The target is a YbjN domain-containing protein from Corynebacterium.

Target sequence: MTDTVTSPVAGPLEPLTQERLEAQLSGLNLQHFRNEEGLTVTAFPGMACFFEFAEIGCKITTRWLGLIESEEDTATVRLRANELNRFMPLVRTHPITRSDNSTIVLLEAPLFAPHGVTDGQLKAMLQFYFSTIHDLQRDLRKTLPHIADEMPPTGGSETTDADTTGTTEA

Starting nanobody, numbered sequentially along the chain rather than by an antibody scheme: QVQLAESGGGLVQPGGSLRLSCSASGGFSSIFVVGWYRQAPGKQRELVASIISGGHTYTNYADSVKGRFTISRDNVEKRVYLEMNNLKPEDTAVYYCNARLLFGNYWGQGTQVTVSS

Computed backbone of the complex, before any changes:
């Protein structure tokens, strides 16, 4: 008796559809919904992720929810984003400064699949993207700690104050 | 293109309660974060509470208001509320709502909350 063990990324190439992506999010235990424009949305503490579909793929855009409203913080995040983009080329850190001097930080990656993608490949791409944006958020929080203090905690926070009990709640 | 309006402020005695409301002129379903901020005279604006709605809902509160204030979002009424209980004089401030969309940050004009005897 012989059994074939399938690779975790093997399987048929199938079109990348919104429904297949949503099935993968559900398989990762990520709650999601479609917004008014029809985009799939999911979130983590401090980040909101948007999935925009086109004929040849999907653009993943994550808004880092830090509220950047000063010229100093804008300059700081722009310099850090340039450095991050050198080290993490597959997910772009994209600061956008608006006319009101606020700055929005996007974490962007395309999923190109003009000829389809396997379920295993789609899962692996999503897991890489989510792992990477969590690393990028950790870096952004370290870069702008006063902004991070006003954001939901992402997990076990350390406190170093003598009288602090080390709560993980913001 | 989103305009926010706060309501529900006023004068209240210590220990009293108020309910603030934030509404949007359009695009409410595209707002994924609403935060309440406050600014007292001579102080920097500070976060009071925020709510992220992206499938799962995440709330965050400043330590000074935990257990006394509750943020909530009502998609039917298209409003975000801040329920403020057990109010203290140090809660006196102008309260602003902030809405974040994918590409936009919007501020309301603010509503005054005054806690005094």
């Amino acid at each position: 008796m012989t059994d074939t063990v399938t690779s975790p990324v093997a399987g048929p190439l199938e079109p990348l559809t919104q429904e297949r992506l949503e099935a993968q999010l559900s398989g990762l235990n990520l709650q999601h919904f479609r917004n008014e424009e029809g985009l799939t949305v999911t979130a983590f503490p401090g980040m909101a992720c948007f999935f925009e579909f086109a004929e040849i793929g999907c653009k993943i855009t994550t808004r880092w929810l830090g509220l950047i409203e000063s010229e100093e913080d804008t300059a700081t995040v722009r310099l850090r984003a340039n450095e991050l983009n050198r080290f993490m080329p597959l997910v772009r850190t994209h600061p956008i400064t608006r006319s009101d001097n606020s700055t929005i930080v996007l974490l962007e990656a395309p999923l190109f699949a003009p000829h389809g993608v396997t379920d295993g490949q789609l899962k692996a791409m999503l897991q890489f993207y989510f792992s990477t944006i969590h690393d990028l958020q950790r870096d952004l929080r370290k870069t702008l700690p006063h902004i991070a203090d006003e954001m939901p905690p992402t997990g076990g926070s350390e406190t170093t104050d003598a009288d602090t009990t080390g709560t993980t709640e913001a | 293109q989103v305009q926010l309006a706060e309501s529900g402020g006023g004068l209240v005695q210590p220990g009293g309660s108020l309910r603030l409301s934030c509404s949007a002129s359009g695009g409410f379903s595209s707002i994924f974060v609403v935060g309440w901020y406050r600014q007292a005279p001579g102080k920097q604006r500070e976060l009071v509470a925020s709510i992220i709605s992206g499938g799962h809902t995440y709330t965050n509160y400043a330590d000074s208001v935990k257990g006394r204030f509750t943020i909530s979002r009502d998609n039917v009424e298209k409003r975000v509320y801040l329920e403020m209980n057990n109010l203290k004089p140090e809660d006196t401030a102008v309260y602003y709502c902030n809405a974040r969309l994918l590409f936009g940050n919007y501020w309301g004009q603010g509503t005054q909350v005054t806690v005094s005897s």

All structures and effects described here are computed predictions, and real binding may differ.

Following Ser53Asn/Asn105Asp, the binder is predicted to bind the target much more weakly, so the starting design remains the template, the best design so far and the one in which swaps are made. In CDR3, Asn105 hydrogen-bonds to the target's Arg63 and Ser102 and rests against its Leu67. Aspartate trades these contacts for salt bridges to the target's Arg63 and Arg98, while Asn53 in CDR2 only grazes the surface. The binder shifts, and its Gly54 loses a backbone hydrogen bond to the target's Ala43. The new charge pairs may not repay the cost of stripping water from a carboxylate, though this variant alone cannot separate the swaps.

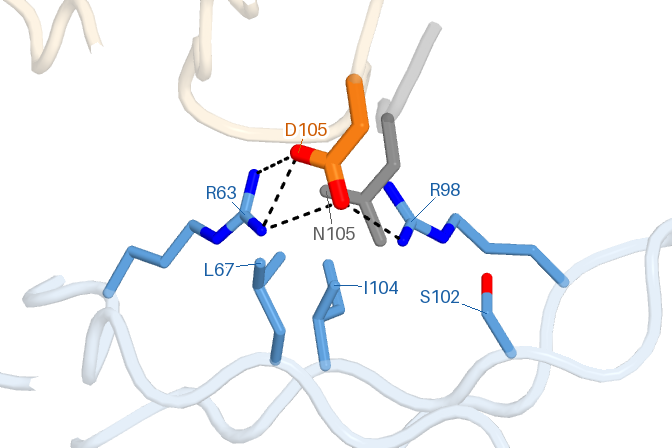
Asn105Asp near the target's Arg63, Arg98 and Ser102, with the old side chain gray, the new one orange and target residues blue. Here and below, any dashes link polar atoms that lie close in one sampled model; the description keeps to bonds found in a majority of the models.

For Gly104Pro/Tyr106His, the computed result is far weaker binding, with no reliable placement on the target. In the template's CDR3, Gly104 hydrogen-bonds through its backbone to the target's Arg63, whereas Tyr106 just brushes the target's Arg98. Proline restricts the backbone and lacks an amide hydrogen, so it could plausibly distort this loop, but a contribution from histidine cannot be excluded.

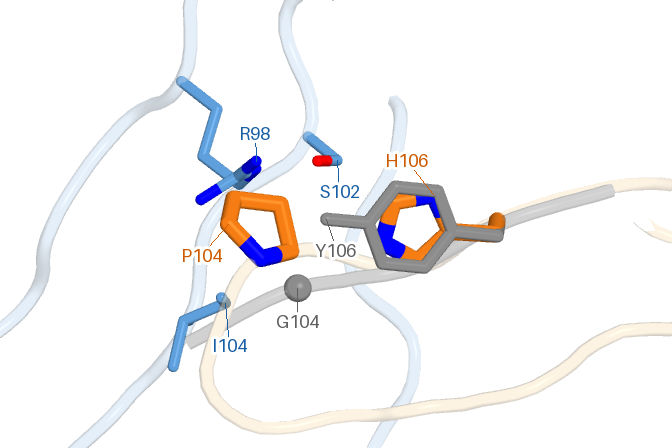
Gly104Pro/Tyr106His laid onto the template's pose, beside the target's Arg98, Ser102 and Ile104.

Carrying Gly55Asp/Leu101Val/Asn105Asp, the binder is expected to be severely impaired relative to the template. Val101 keeps leucine's backbone hydrogen bond to the target's Arg63, and Asp105 again pairs with the target's Arg63 and Arg98. In CDR2, Gly55 skims target residues Gln31 to Phe33, but aspartate finds no lasting partner, and nearby Ile52 loses its contact with the target's Leu65. Either new charge could be responsible, as could valine's branching close to the backbone.

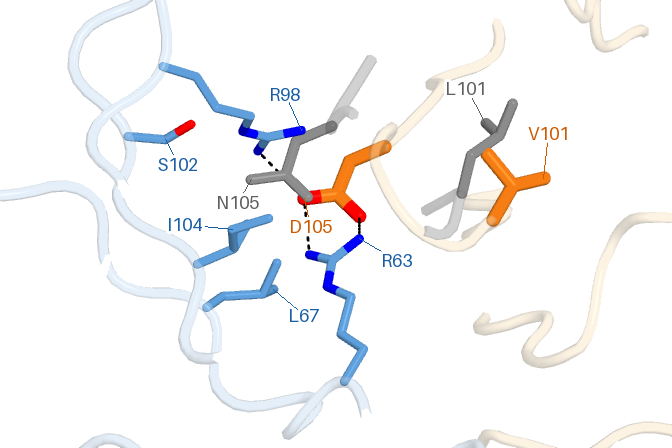
Leu101Val and Asn105Asp, with the target's Arg63, Leu67 and Arg98.

With Ser53Asn alone, predicted binding holds about steady, and the template is kept. Serine and asparagine both make only glancing contact with the target's Phe33, so little depends on which is present. This points to Asn105Asp as the likely cause of the loss when the two swaps are combined.

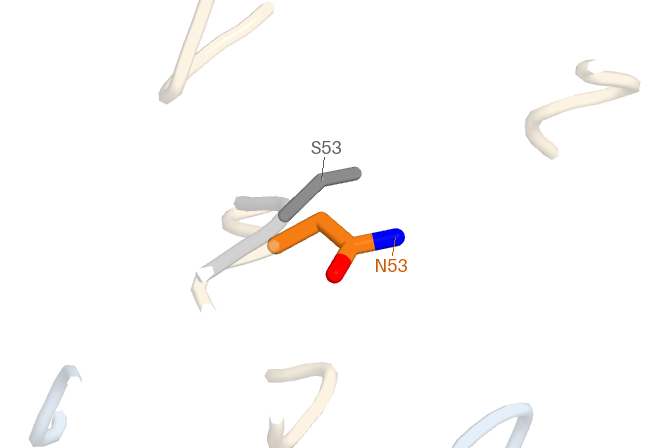
Ser53Asn, with no target residue near enough to be drawn.

Asn98Met/Asn105Arg, placed in the template, shifts modelled binding sharply for the worse and leaves the binder's position uncertain. The binder's Asn98 has only a faint contact with the target's Leu67 to lose, but replacing Asn105 removes its hydrogen bonds and would bring a long, positive side chain toward the target's Arg63. Methionine's part is unknown. Still, with both charges faring badly at position 105, a compact neutral amide appears to suit it better.

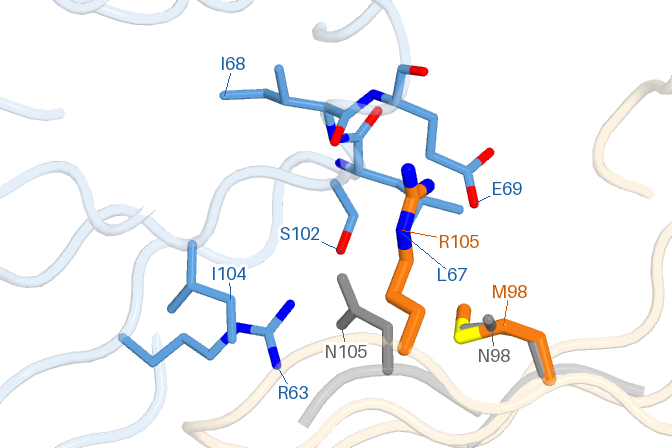
Asn98Met/Asn105Arg superimposed on the template's pose, with the target's Arg63, Leu67, Glu69 and Ser102.

Tyr58Phe/Leu102Arg gives no appreciable predicted change from the template and is not retained. In CDR2, Phe58 loses tyrosine's hydrogen bond to the backbone of the target's Ala43, yet its ring still lies against Ala43, Phe44 and Pro45. In CDR3, Arg102 preserves leucine's contact with the target's Phe50 and adds a salt bridge to its Glu37. The preserved packing may be what matters at both sites, or a small loss and a small gain may cancel.

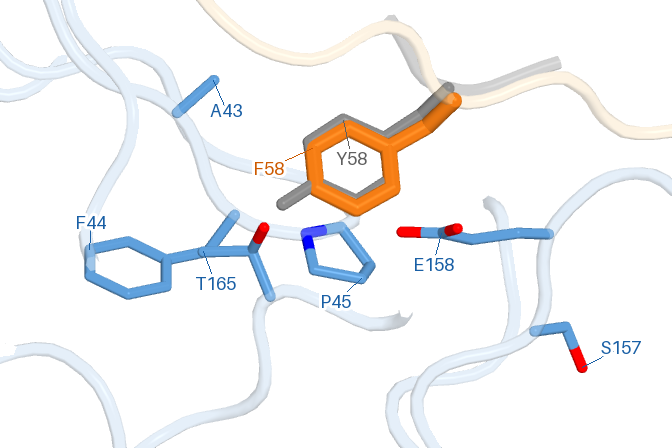
Tyr58Phe beside the target's Ala43, Phe44 and Pro45.

After His56Arg/Asn105Asp, the binder is expected to hold the target far more weakly. His56 in CDR2 leans on the target's Gln31; arginine instead reaches the backbone of the target's Asn29 and touches its Ala162. Asp105 forms a salt bridge to the target's Arg63, while binder residues Ser29 and Trp107 lose hydrogen bonds to the target's Glu36 and Glu69, respectively. Asp105 recurs among the heavy losses, so this result says little against Arg56.

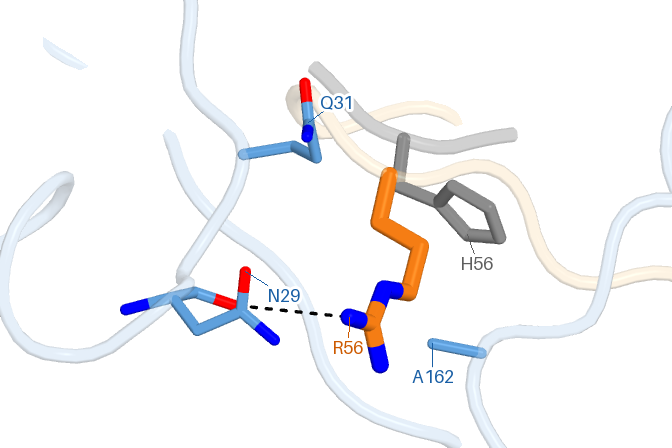
His56Arg with the target's Asn29, Gln31 and Ala162.

Computed binding for Leu102Phe is essentially unaltered, and leucine stays. The larger ring extends the contact from the target's Phe50 to its Ala48 and Cys49. The binder's Phe103 also reaches Phe50, but its Phe32 loses touch with that residue. The extra bulk seems to redistribute packing over a hydrophobic patch that is already well covered.

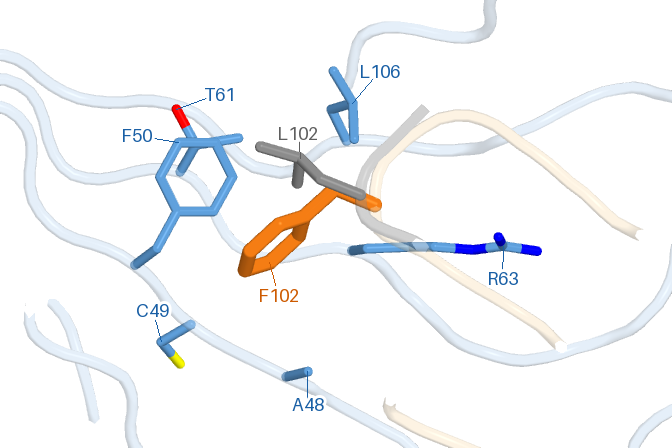
Leu102Phe with the target's Ala48, Cys49 and Phe50.

Bearing Ser53Asn/His56Arg/Phe103Tyr, the binder is improved in predicted binding and becomes the new template. Asn53 remains marginal. Arg56 keeps histidine's contact with the target's Gln31 and adds a salt bridge to its Glu158, in an acidic stretch that should welcome a positive charge. Tyr103 in CDR3 retains the backbone hydrogen bond to the target's Arg98 and broadens its packing from the target's Leu106 to include Ile104. Either addition could help, and this variant does not distinguish them.

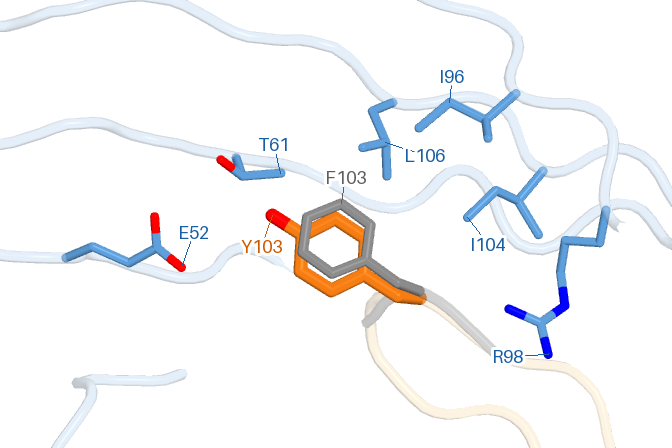
Phe103Tyr among the target's Arg98, Ile104 and Leu106.

With Asn53Tyr, expected binding stays level with the template, which keeps asparagine. Tyrosine turns a passing touch on the target's Phe33 into real packing, and the binder's Ile52 gains contact with the target's Pro45. That serine, asparagine and tyrosine fare alike suggests a peripheral position where added contact is worth little.

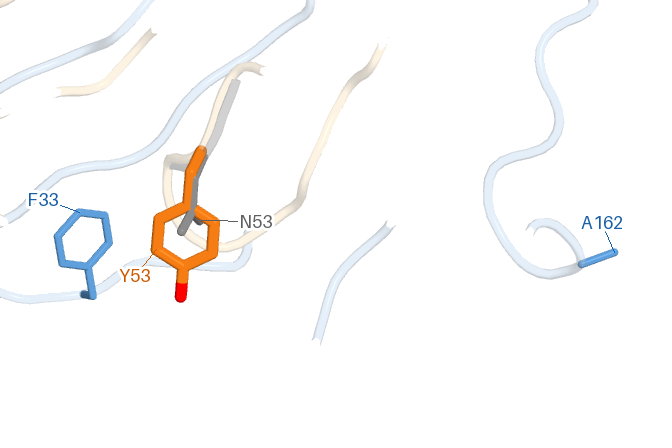
Asn53Tyr near the target's Phe33 and Ala162.

Introduced into the template, Asn53Leu/Gly54Asp/Tyr103His moves predicted binding unfavorably. Leu53 settles against the target's Phe33, but Asp54 gives up glycine's backbone hydrogen bond to the target's Ala43. His103 loses the hydrogen bond to the target's Arg98 and only skims its Ile104 and Leu106. The binder shifts as a whole. Since position 53 has been tolerant, the likelier causes are the loss of a flexible glycine and a smaller, more polar ring on hydrophobic side chains.

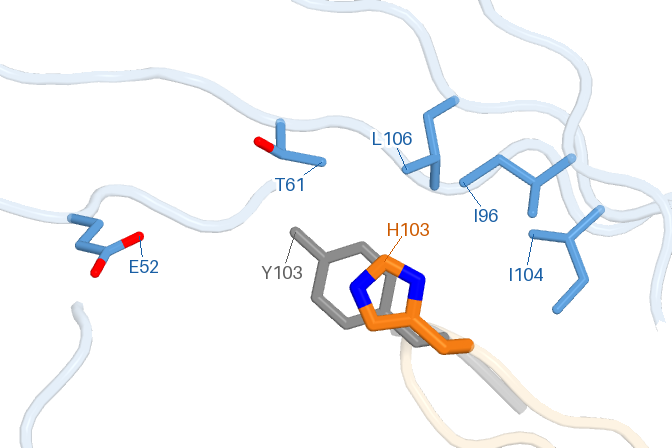
Tyr103His with the target's Ile96, Ile104 and Leu106.

Ser30Asn/Ile52Leu is a predicted improvement, and both swaps enter the template. In CDR1, Ser30 hydrogen-bonds to the target's Glu36, whereas asparagine bonds to the neighboring Glu37. In CDR2, Leu52 keeps isoleucine's contact with the target's Leu65 and also reaches its Ala43. Moving the branch farther from the backbone may fit this nonpolar surface better, although neither swap is tested alone.

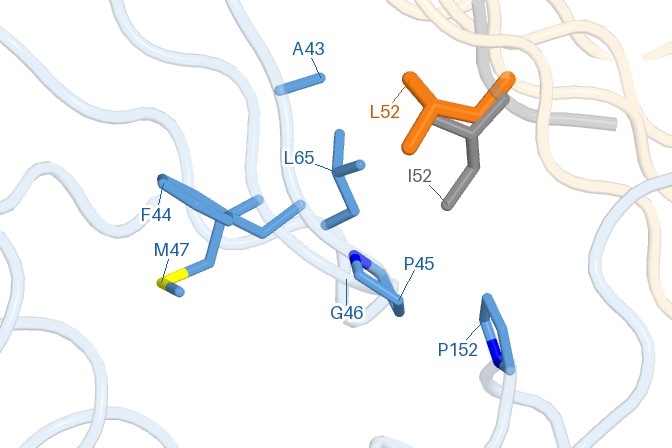
Ile52Leu with the target's Ala43, Pro45 and Leu65.

Following Val33Asn/Gly55Val, the modelled binder attaches more weakly than the template does. Asn33 in CDR1 still meets the target's Leu65, but offers a polar amide to a hydrocarbon side chain. Val55 presses against the target's Gln31, His32, Phe33 and Thr42, where glycine scarcely makes contact. Meanwhile the binder's Leu52 leaves Leu65, and its Gly54 loses the bond to the target's Ala43. Crowding at position 55, polarity at position 33, or both could account for the decline.

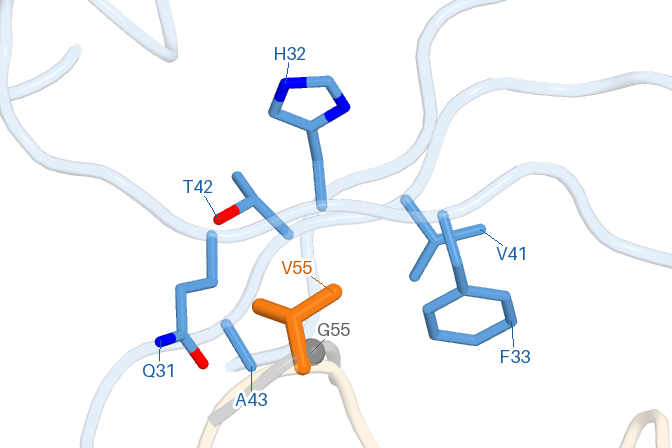
Gly55Val against the target's Gln31, His32, Phe33 and Thr42.

For Val33Tyr, the calculation gives tighter binding, and this variant becomes the template. Tyrosine contacts the target's Leu65 just as valine does, and its broad ring may cover that side chain more fully. The contacts otherwise do not explain the gain: the binder's Gly54 and Trp107 lose their hydrogen bonds to the target's Ala43 and Glu69, and its Arg100 sits near the like-charged Arg63 of the target. Those hydrogen bonds therefore appear dispensable.

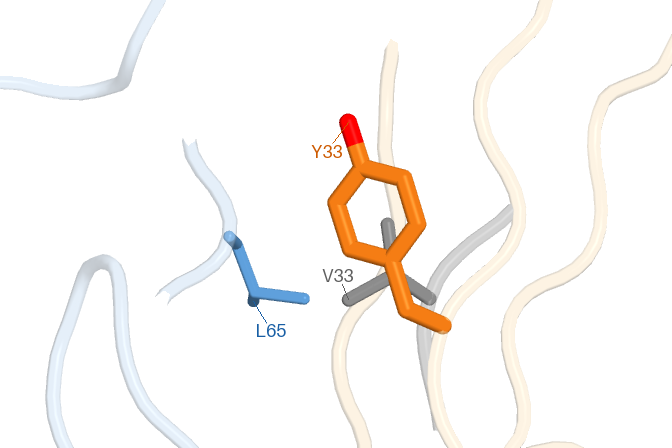
Val33Tyr beside the target's Leu65.

Carrying Ser29Thr/Gly55Asp/Leu102Ile, the binder is predicted to be greatly impaired. Thr29 keeps serine's hydrogen bond and packing with the target's Glu36, and Ile102 still rests on the target's Phe50. Asp55 now lies against the target's Gln31, which the binder's Arg56 no longer contacts. Such modest changes do not readily explain so large a loss. Suspicion falls on position 55, since every variant replacing that glycine loses ground, though always alongside other swaps.

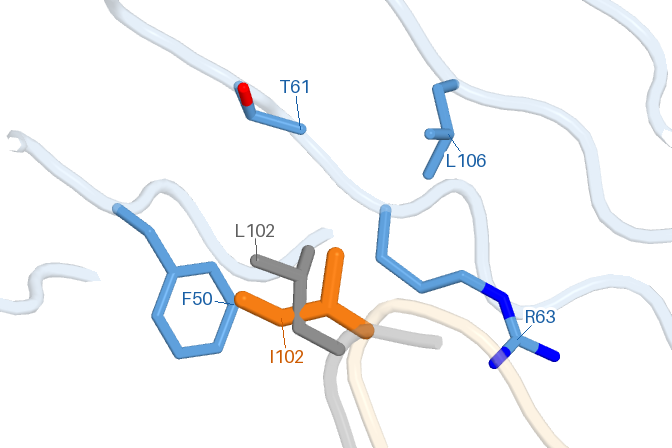
Leu102Ile with the target's Phe50, Thr61, Arg63 and Leu106.

With Phe32Leu/Leu52Met/Leu102Glu, computed binding deteriorates against the template. Phe32 in CDR1 spans the target's Ala48, Phe50, Arg63 and Leu65, whereas leucine reaches only Ala48 and Phe50. Met52 keeps the target's Leu65 but exchanges its Ala43 for Met47 and Ala48. Glu102 stays on Phe50, bringing a negative charge to a nonpolar patch without the salt bridge that arginine makes. Reduced aromatic coverage and an unpaired charge are both plausible costs.

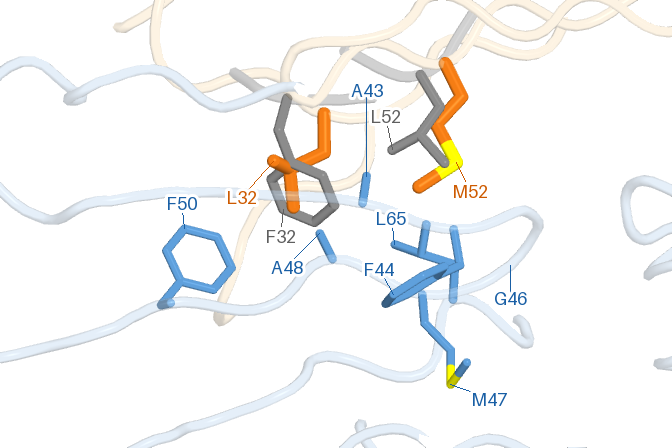
Phe32Leu and Leu52Met with the target's Ala43, Met47, Ala48, Phe50 and Leu65.

Tyr103Phe, made in the template, leaves predicted binding about where it was, so tyrosine is kept. Phenylalanine preserves the backbone hydrogen bond to the target's Arg98 and the packing with its Leu106, losing the contact with its Ile104. The hydroxyl thus seems to add little. With Ser53Asn also neutral alone, His56Arg becomes the likeliest source of the gain those swaps make together, although that is an inference across different templates.

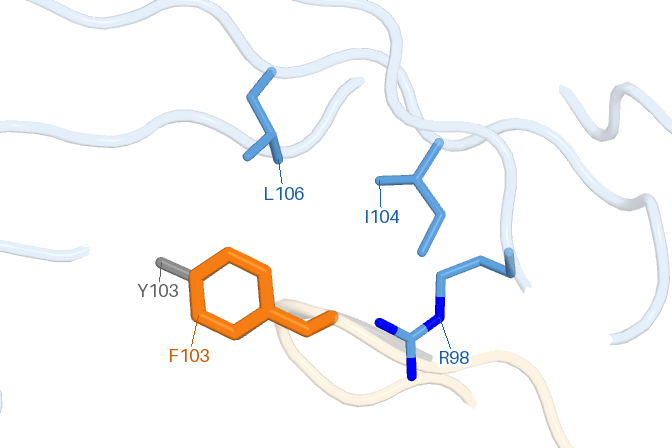
Tyr103Phe with the target's Arg98, Ile104 and Leu106.

The best design overall carries Ser30Asn/Val33Tyr/Ile52Leu/Ser53Asn/His56Arg/Phe103Tyr. It is predicted to bind far better than the starting nanobody, with a confidently modelled interface.

Its sequence is: QVQLAESGGGLVQPGGSLRLSCSASGGFSNIFYVGWYRQAPGKQRELVASILNGGRTYTNYADSVKGRFTISRDNVEKRVYLEMNNLKPEDTAVYYCNARLLYGNYWGQGTQVTVSS

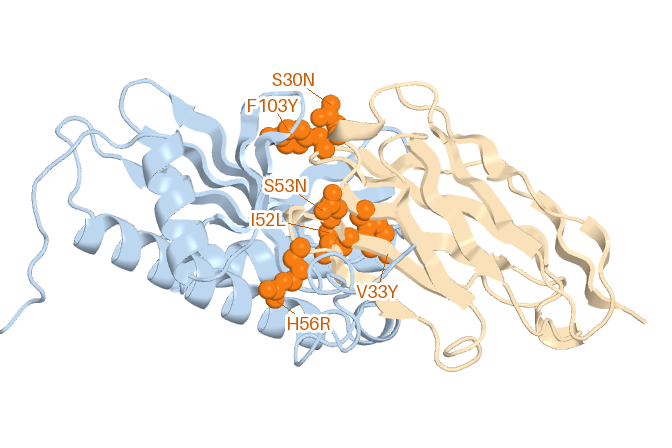
The whole final complex, with the target pale blue, the binder pale orange and the side chains that differ from the start shown as orange spheres.

Against this target, the predictions favor nonpolar coverage of Ala43, Ala48, Phe50 and Leu65, supplied by the binder's Phe32, Tyr33, Leu52 and Leu102. Tyrosine at 33 is the best-supported single gain, while position 102 also accepts phenylalanine and apparently arginine. Phenylalanine or tyrosine suits binder position 58, against the target's Ala43 to Pro45, and position 103, against its Leu106. Arginine at 56 is compatible with the better designs, although in the final model it is the binder's Lys66 that pairs with the target's Glu158.

The polar core centers on the target's Arg63, held by the binder's backbone at Leu101 and Gly104 and by a neutral Asn105. At the edges, the binder's Ser29 and Arg45 engage the target's Glu36 and Glu69. The predictions most consistently disfavor a charge at binder position 105 and a side chain at 55. On evidence from single combined variants, they also argue against proline at 104, aspartate at 54, histidine at 103, asparagine at 33, leucine at 32 and glutamate at 102. They favor keeping the loop glycines and the hydrogen bonds around Arg63 intact while refining the hydrophobic fit beside Leu65.